A minibinder against a Propionivibrio response regulator receiver domain

The starting design is a 63-residue minibinder that lays two helices across a largely helical face of a response regulator receiver domain-containing protein from Propionivibrio. All structures and binding outcomes here are computed, and none has been measured.

Target: MKLLLVEDSRLLRERLRGMIRAIPGCEIVAEADTELDARLRVDQQRPDVVVLDLRLRGGSGLSVLDYVKARLPDVIIIVLTNYGDAEYRARCLDLGADYFFDKSRDIDTFLGVLGELQLRLFAPAEEAAGATRTTIGAAEEREAT

Starting design: MSERRRREIREFVVGLREDERRFIRRHEEAVAKGDEKGAEFWMRMGVDEARRTIRENEELLRQ

Computed backbone of the complex, before any changes:
């Protein structure tokens, strides 16, 4: 699962990078701290998931959201922001964000969602089923003597 | 600044002007519906941010 991390706080990017790397199958293919770089990375890397802050130095998170949906309509957009207001949540979801999380309260939930997305949508089909396979087709040696 | 970077910035500004127009329209629609919270959202998080970003990048192109 290819992830683009759009966040202008270097300290938070470092923390998120460490936590996301602990999720098997998640790969941060690029990071961006401005809107221009986020747009370029979307085109270059074509991520499966974009983690997006609404407010960026040198850009607008809403403009990034619109750009990503226009280029990659099937991409999963997770908004992770300090602007956890219900109004902002409603507006972002209407624009096509798939998830909305508050940086100060929802980091564990955000990480849980990444793990679930990786497992259910991007893992090999056998792993994605989530069931322990207990049926071994008993390919016993044929007693064709 | 490289010519490749200058071209990237020019194309980005073109896209930002398109975004600004879309955000202005969403703001105007919210105003027409009496949706004051939506109108403020589109202005603050859409229009104002797009305008600021355009100004900053146009200044880079003048250097």
């Amino acid at each position: 699962m290819k992830l683009l991390l759009v966040e202008d706080s270097r300290l938070l990017r470092e923390r998120l990078r460490g936590m996301i790397r602990a999720i098997p199958g998640c790969e941060i293919v690029a990071e961006a701290d401005t809107e221009l770089d986020a747009r370029l990375r979307v085109d270059q890397q074509r991520p499966d998931v974009v983690v997006l802050d609404l407010r960026l130095r040198g850009g607008s998170g809403l403009s990034v959201l619109d750009y990503v949906k226009a280029r990659l309509p099937d991409v999963i957009i997770i908004v992770l922001t300090n602007y956890g207001d219900a109004e902002y949540r409603a507006r972002c979801l209407d624009l096509g964000a798939d998830y909305f999380f508050d940086k100060s309260r929802d980091i564990d939930t955000f990480l849980g969602v990444l793990g679930e997305l990786q497992l259910r949508l991007f893992a090999p089909a056998e792993e994605a089923a989530g069931a322990t396979r207990t049926t071994i087709g008993a390919a016993e040696e044929r007693e064709a003597t | 600044m490289s010519e490749r970077r200058r071209r990237e910035i020019r194309e980005f500004v073109v896209g930002l002007r398109e975004d600004e127009r879309r955000f202005i329209r969403r703001h105007e629609e919210a105003v027409a519906k009496g949706d004051e919270k939506g109108a403020e959202f589109w202005m603050r998080m859409g229009v104002d941010e797009a305008r600021r970003t355009i100004r900053e990048n146009e200044e880079l192109l003048r250097q």

The binder's first helix runs from target L36 and L40 past R39 to S63 and D66. Its second helix covers target L62, Y88 and L95, and the connecting loop reaches target R91. Each candidate mutates the reference, meaning the best design so far, and its mutations are discarded unless it becomes the new reference.

We begin with F12L and E49R. Binder F12 rests on target E35, L36 and R39, and E49 on target S60. The predicted verdict is much worse binding. No reliable pose emerges, so neither mutation can be singled out.

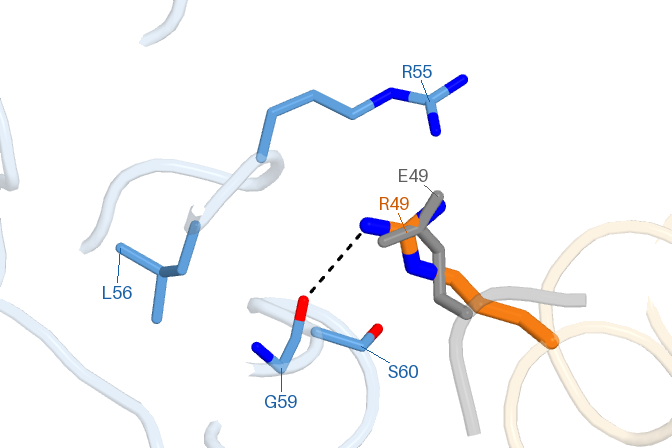
E49R near target R55, G59 and S60, with the old side chain gray, the new one orange and target residues blue. Here and below, any dashes link polar atoms that lie close in one sampled model; a bond that most other predictions lack is treated as absent in the text.

The next candidate pairs E8I with M45E. Binder E8 lies against target L40, and M45 against target L54, L62 and Y88. The modelled variant binds less favorably than the reference. The isoleucine shifts to target L36, the glutamate keeps only Y88, adding a hydrogen bond, and binder R5 loses its salt bridge to target D37. Either mutation could be responsible.

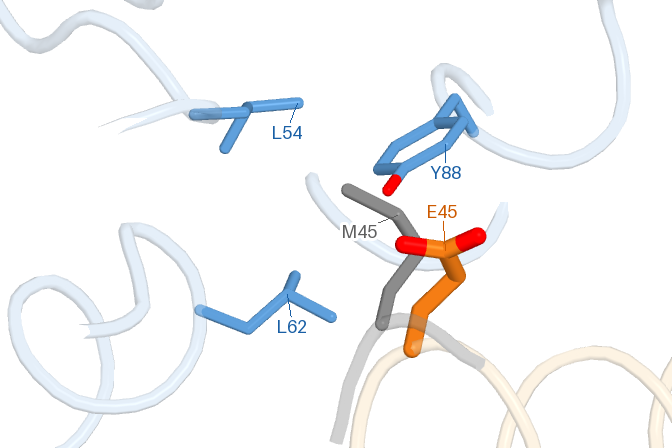
M45E with target L54, L62 and Y88.

F12Y adds a hydroxyl to the ring that sits on target E35, L36 and R39. The predicted effect is to weaken binding. Tyrosine keeps those neighbors and hydrogen-bonds to E35, while binder R26 loses its salt bridge to target D66. The new bond may not repay the cost of taking a hydroxyl out of water.

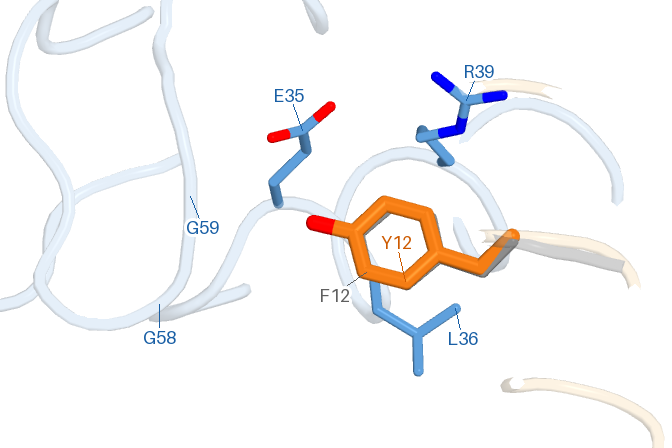
F12Y among target E35, L36, R39, G58 and G59.

M45N puts a short amide in place of the methionine touching target L54, L62 and Y88. The computed call is about neutral. Asparagine reaches only Y88, and the binder's D19 and R26 lose their bonds to target S63 and D66. Apparently these bonds and methionine's leucine contacts are dispensable.

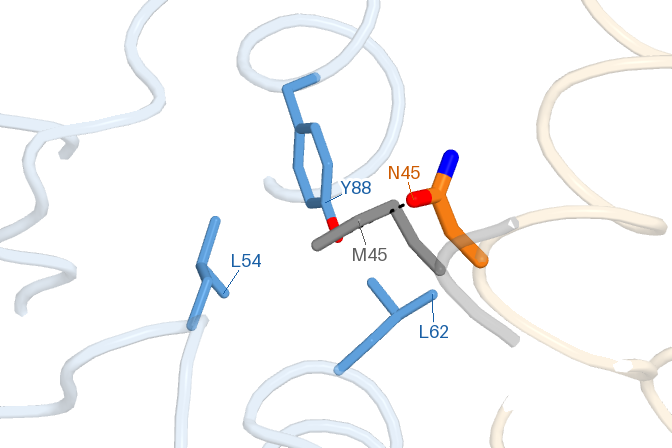
M45N with target L54, L62 and Y88.

F41E replaces a ring wedged among target L62, Y88 and R91. We should expect a weaker binder. The glutamate pairs with R91, but binder D35 loses its own bridge there, and the new charge sits near target E87. Giving up L62 and Y88 is probably costly too.

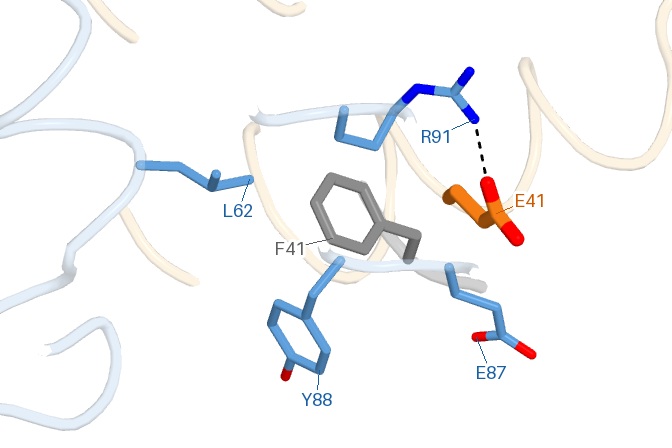
F41E among target L62, E87, Y88 and R91.

F41L comes with G46L, changing that same ring and a glycine that just grazes target L62. Together they are predicted to hinder binding severely. The complex has no dependable pose. Lost aromatic surface and crowding at the glycine are both plausible causes.

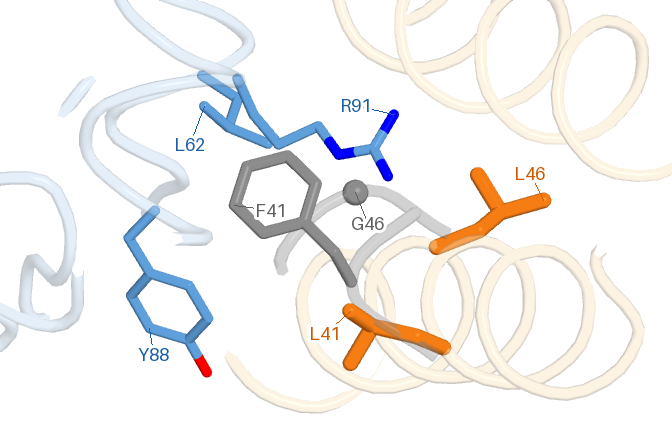
F41L and G46L, laid onto the earlier design's pose, with target L62, Y88 and R91.

F12W enlarges the ring on target E35, L36 and R39, while R26K shortens the side chain paired with target D66. Computed binding is far poorer. The binder finds no convincing placement. The indole may be too bulky, though the lysine could also contribute.

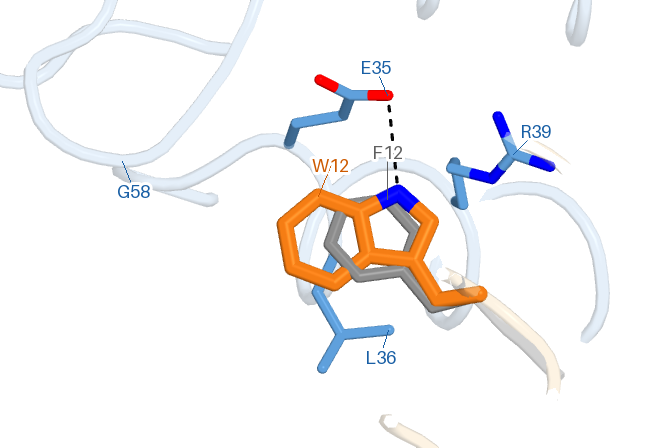
F12W beside target E35, L36, R39 and G58.

R5W changes an arginine that leans on target L36 and forms a salt bridge with D37. In the model, this variant binds far less favorably. The pose becomes uncertain with this mutation alone, suggesting that a large aromatic cannot replace a flexible, positive partner for D37.

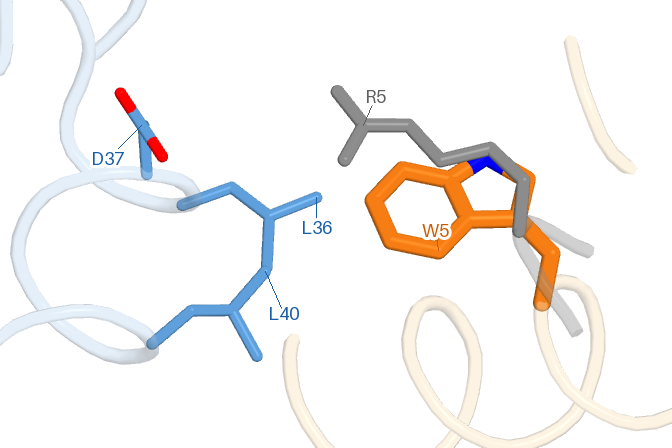
R5W with target L36, D37 and L40.

R5F and E49Y put aromatics at the binder's contacts with target L36 and D37, and with S60, respectively. They are predicted to weaken binding sharply. Again no trustworthy pose appears. That fits a need for arginine at position 5, although E49Y confounds the comparison.

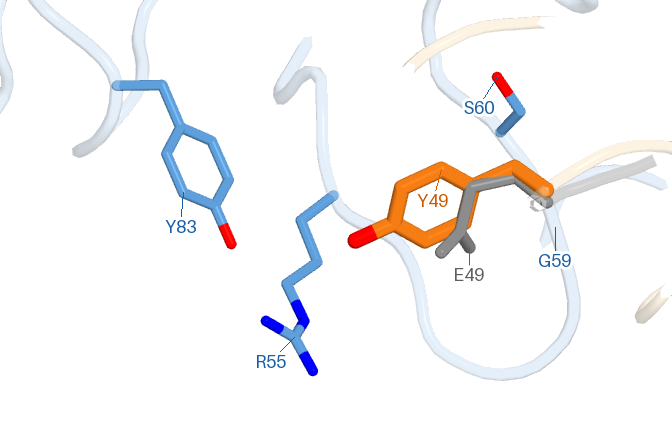
E49Y near target R55, G59, S60 and Y83.

I9K alters a residue that only brushes target L36, and D35E lengthens the loop aspartate lying near target E87 and paired with R91. The predicted call is strongly unfavorable. With no credible pose to inspect, the cause stays unexplained.

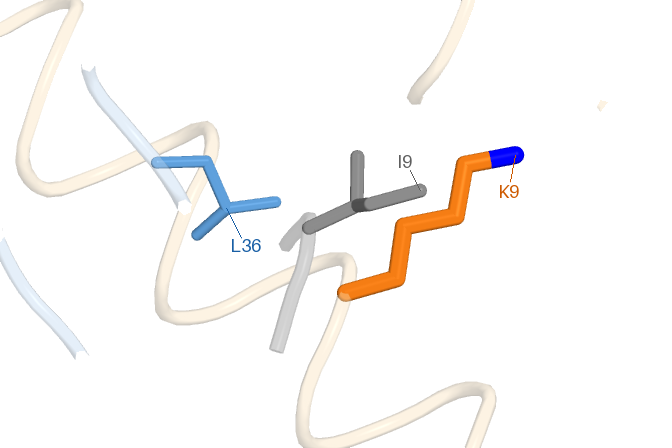
I9K, laid onto the earlier design's pose, beside target L36.

F41V trims the ring on target L62, Y88 and R91 to a small branched group. This is expected to leave a weaker binder. Valine touches E87, Y88 and R91 but misses L62. Glutamate missed it too, so reaching that leucine may be what phenylalanine contributes.

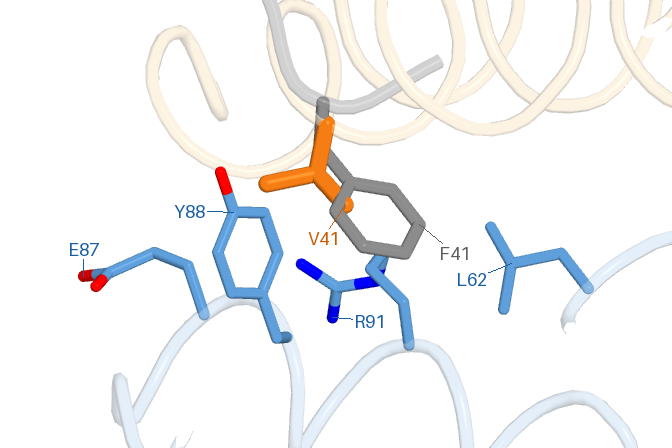
F41V among target L62, E87, Y88 and R91.

M45E now comes alone, replacing the methionine on target L54, L62 and Y88. It is predicted to help binding and becomes the reference. The glutamate lies against Y88 and hydrogen-bonds to it, and binder F41 gains contact with target E87. Asparagine made no such bond, so that bond is the likely advantage. The result also implicates E8I in the earlier pair's setback.

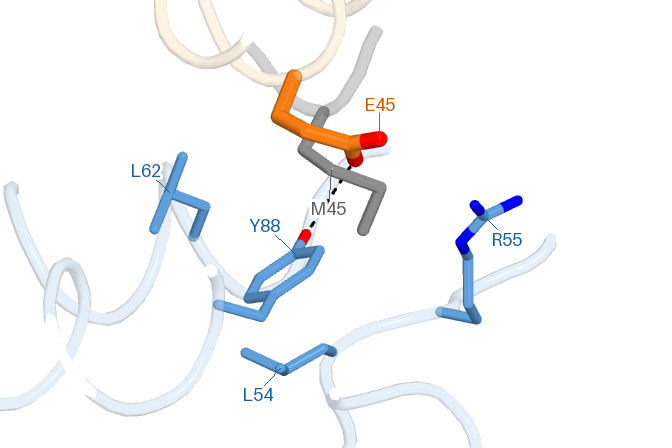
M45E with target L54, R55, L62 and Y88.

On this background, R22E reverses the charge paired with target D66, and W42A removes an indole now resting on target R91 and L95. The modelled verdict is much worse binding. Neither new residue holds a steady contact, and binder R26 regaining its bridge to D66 evidently cannot compensate. Either loss could dominate.

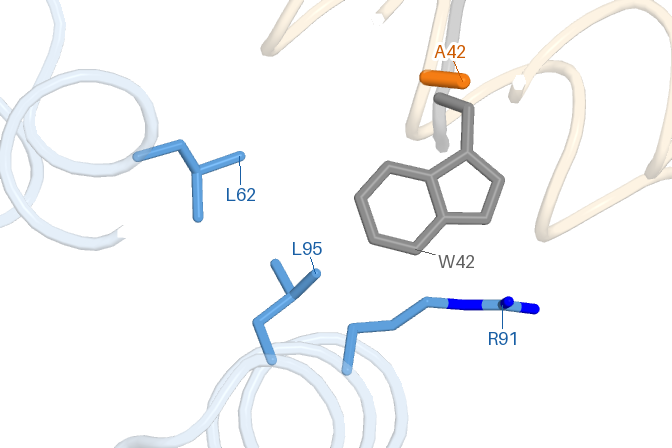
W42A with target L62, R91 and L95.

F41Q replaces the ring contacting target L62, E87, Y88 and R91, while E49K changes a residue now only skimming target G59 and S60. The modelled variant binds far less favorably than the reference. Its placement is unresolved. This agrees with the other position 41 substitutions, though E49K may share the blame.

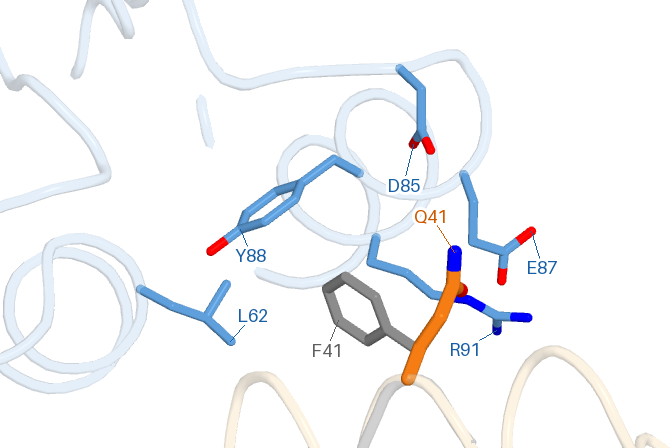
F41Q, laid onto the earlier design's pose, with target L62, D85, E87, Y88 and R91.

R5V and R22Q neutralize two arginines, the first contacting target L36 and D37, the second D66. The expected effect is to weaken binding greatly. No reliable pose results, plausibly because neither replacement can form a salt bridge.

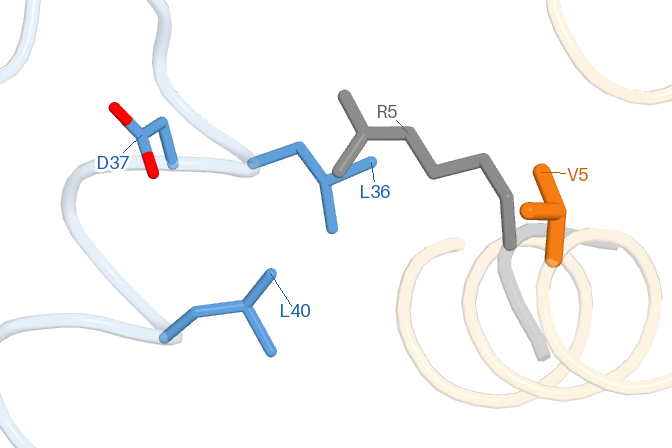
R5V with target L36, D37 and L40.

D19T is paired with K37R. Binder D19 bridges to target R39 but sits close to the acidic E35 and D66, while K37 hardly reaches target E87 and R91. The computed call is strongly favorable, and both mutations join M45E in the reference. Threonine hydrogen-bonds to R39 and D66 and nestles against S63 and D66, and the arginine forms a salt bridge with E87. Binder F23 also reaches target L95. Relieved repulsion and the new bridge probably help, but their shares cannot be separated.

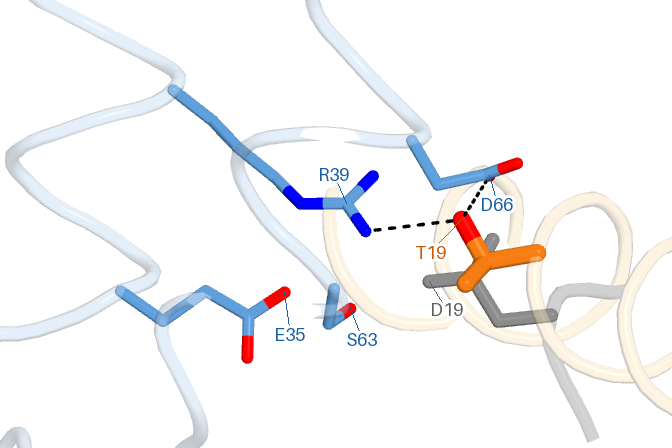
D19T among target E35, R39, S63 and D66.

E8N shortens the residue on target L40, and F23W enlarges the ring on target L62, S63, D66 and L95. The predicted result is a weaker binder. Asparagine keeps L40, but tryptophan loses S63. Binder R5 lets go of target L36 and D37, and T19 loses its bond to D66. Either mutation might be unseating the first helix.

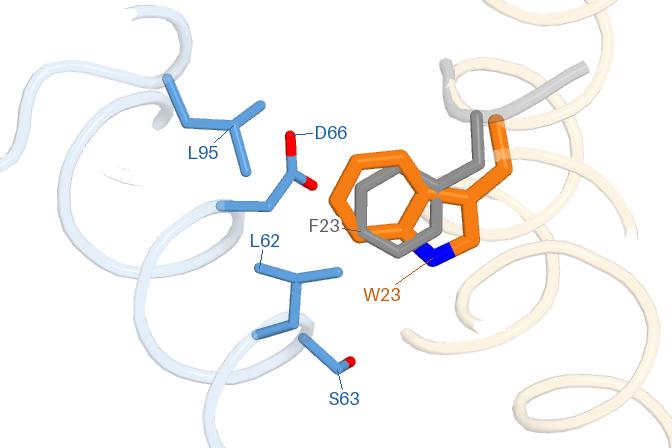
F23W among target L62, S63, D66 and L95.

E18K changes a residue with no stable target contact, and F23Y adds a hydroxyl to the ring on target L62, S63, D66 and L95. This pair is predicted to hinder binding badly. The lysine makes no steady contact either. Tyrosine hydrogen-bonds to D66 but leaves both leucines, and binder T19 loses its hydrogen bonds. The hydroxyl may draw the ring off its hydrophobic seat, although E18K is not excluded.

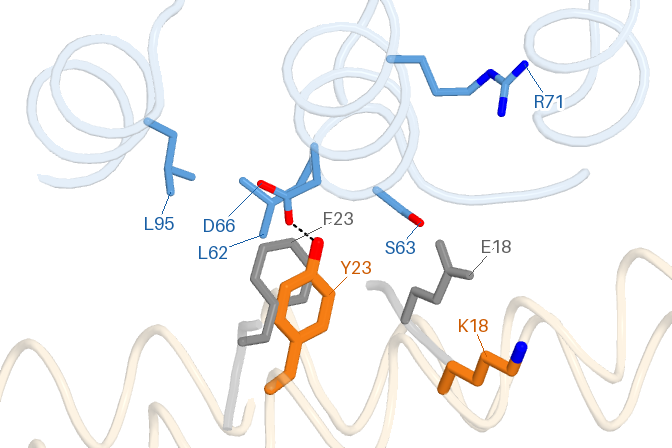
F23Y and E18K with target L62, S63, D66, R71 and L95.

The best design overall carries D19T, K37R and M45E. It has a confidently modelled interface and is predicted to bind far better than the start.

Final design: MSERRRREIREFVVGLRETERRFIRRHEEAVAKGDERGAEFWMREGVDEARRTIRENEELLRQ

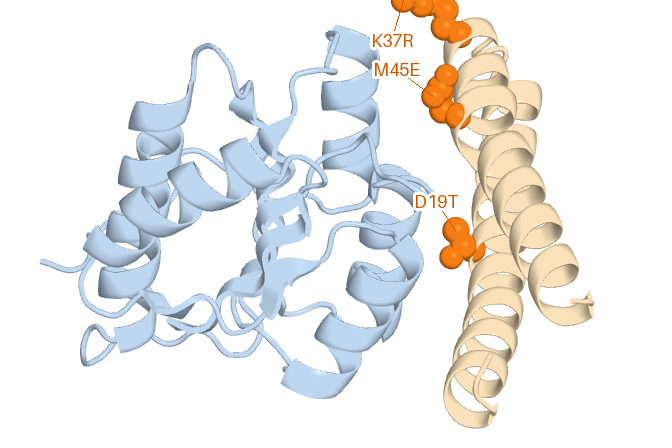
The final complex, with the target pale blue, the binder pale orange and the side chains that differ from the start as orange spheres.

The predictions favor a binder with phenylalanine at position 12 against target L36 and R39, and at 23 and 41 around target L62, with W42 covering target L95. Around these they favor arginines at 5, 22 and 37, facing target D37, D66 and E87, a small neutral hydrogen-bonding residue at 19, and glutamate at 45 for target Y88. The support is most direct for positions 5, 12, 41 and 45, which were mutated singly. They argue against shrinking F41, adding hydroxyls or bulk to the other interface phenylalanines, stripping away the arginines' charges, and placing acids beside target E35, D66 or E87.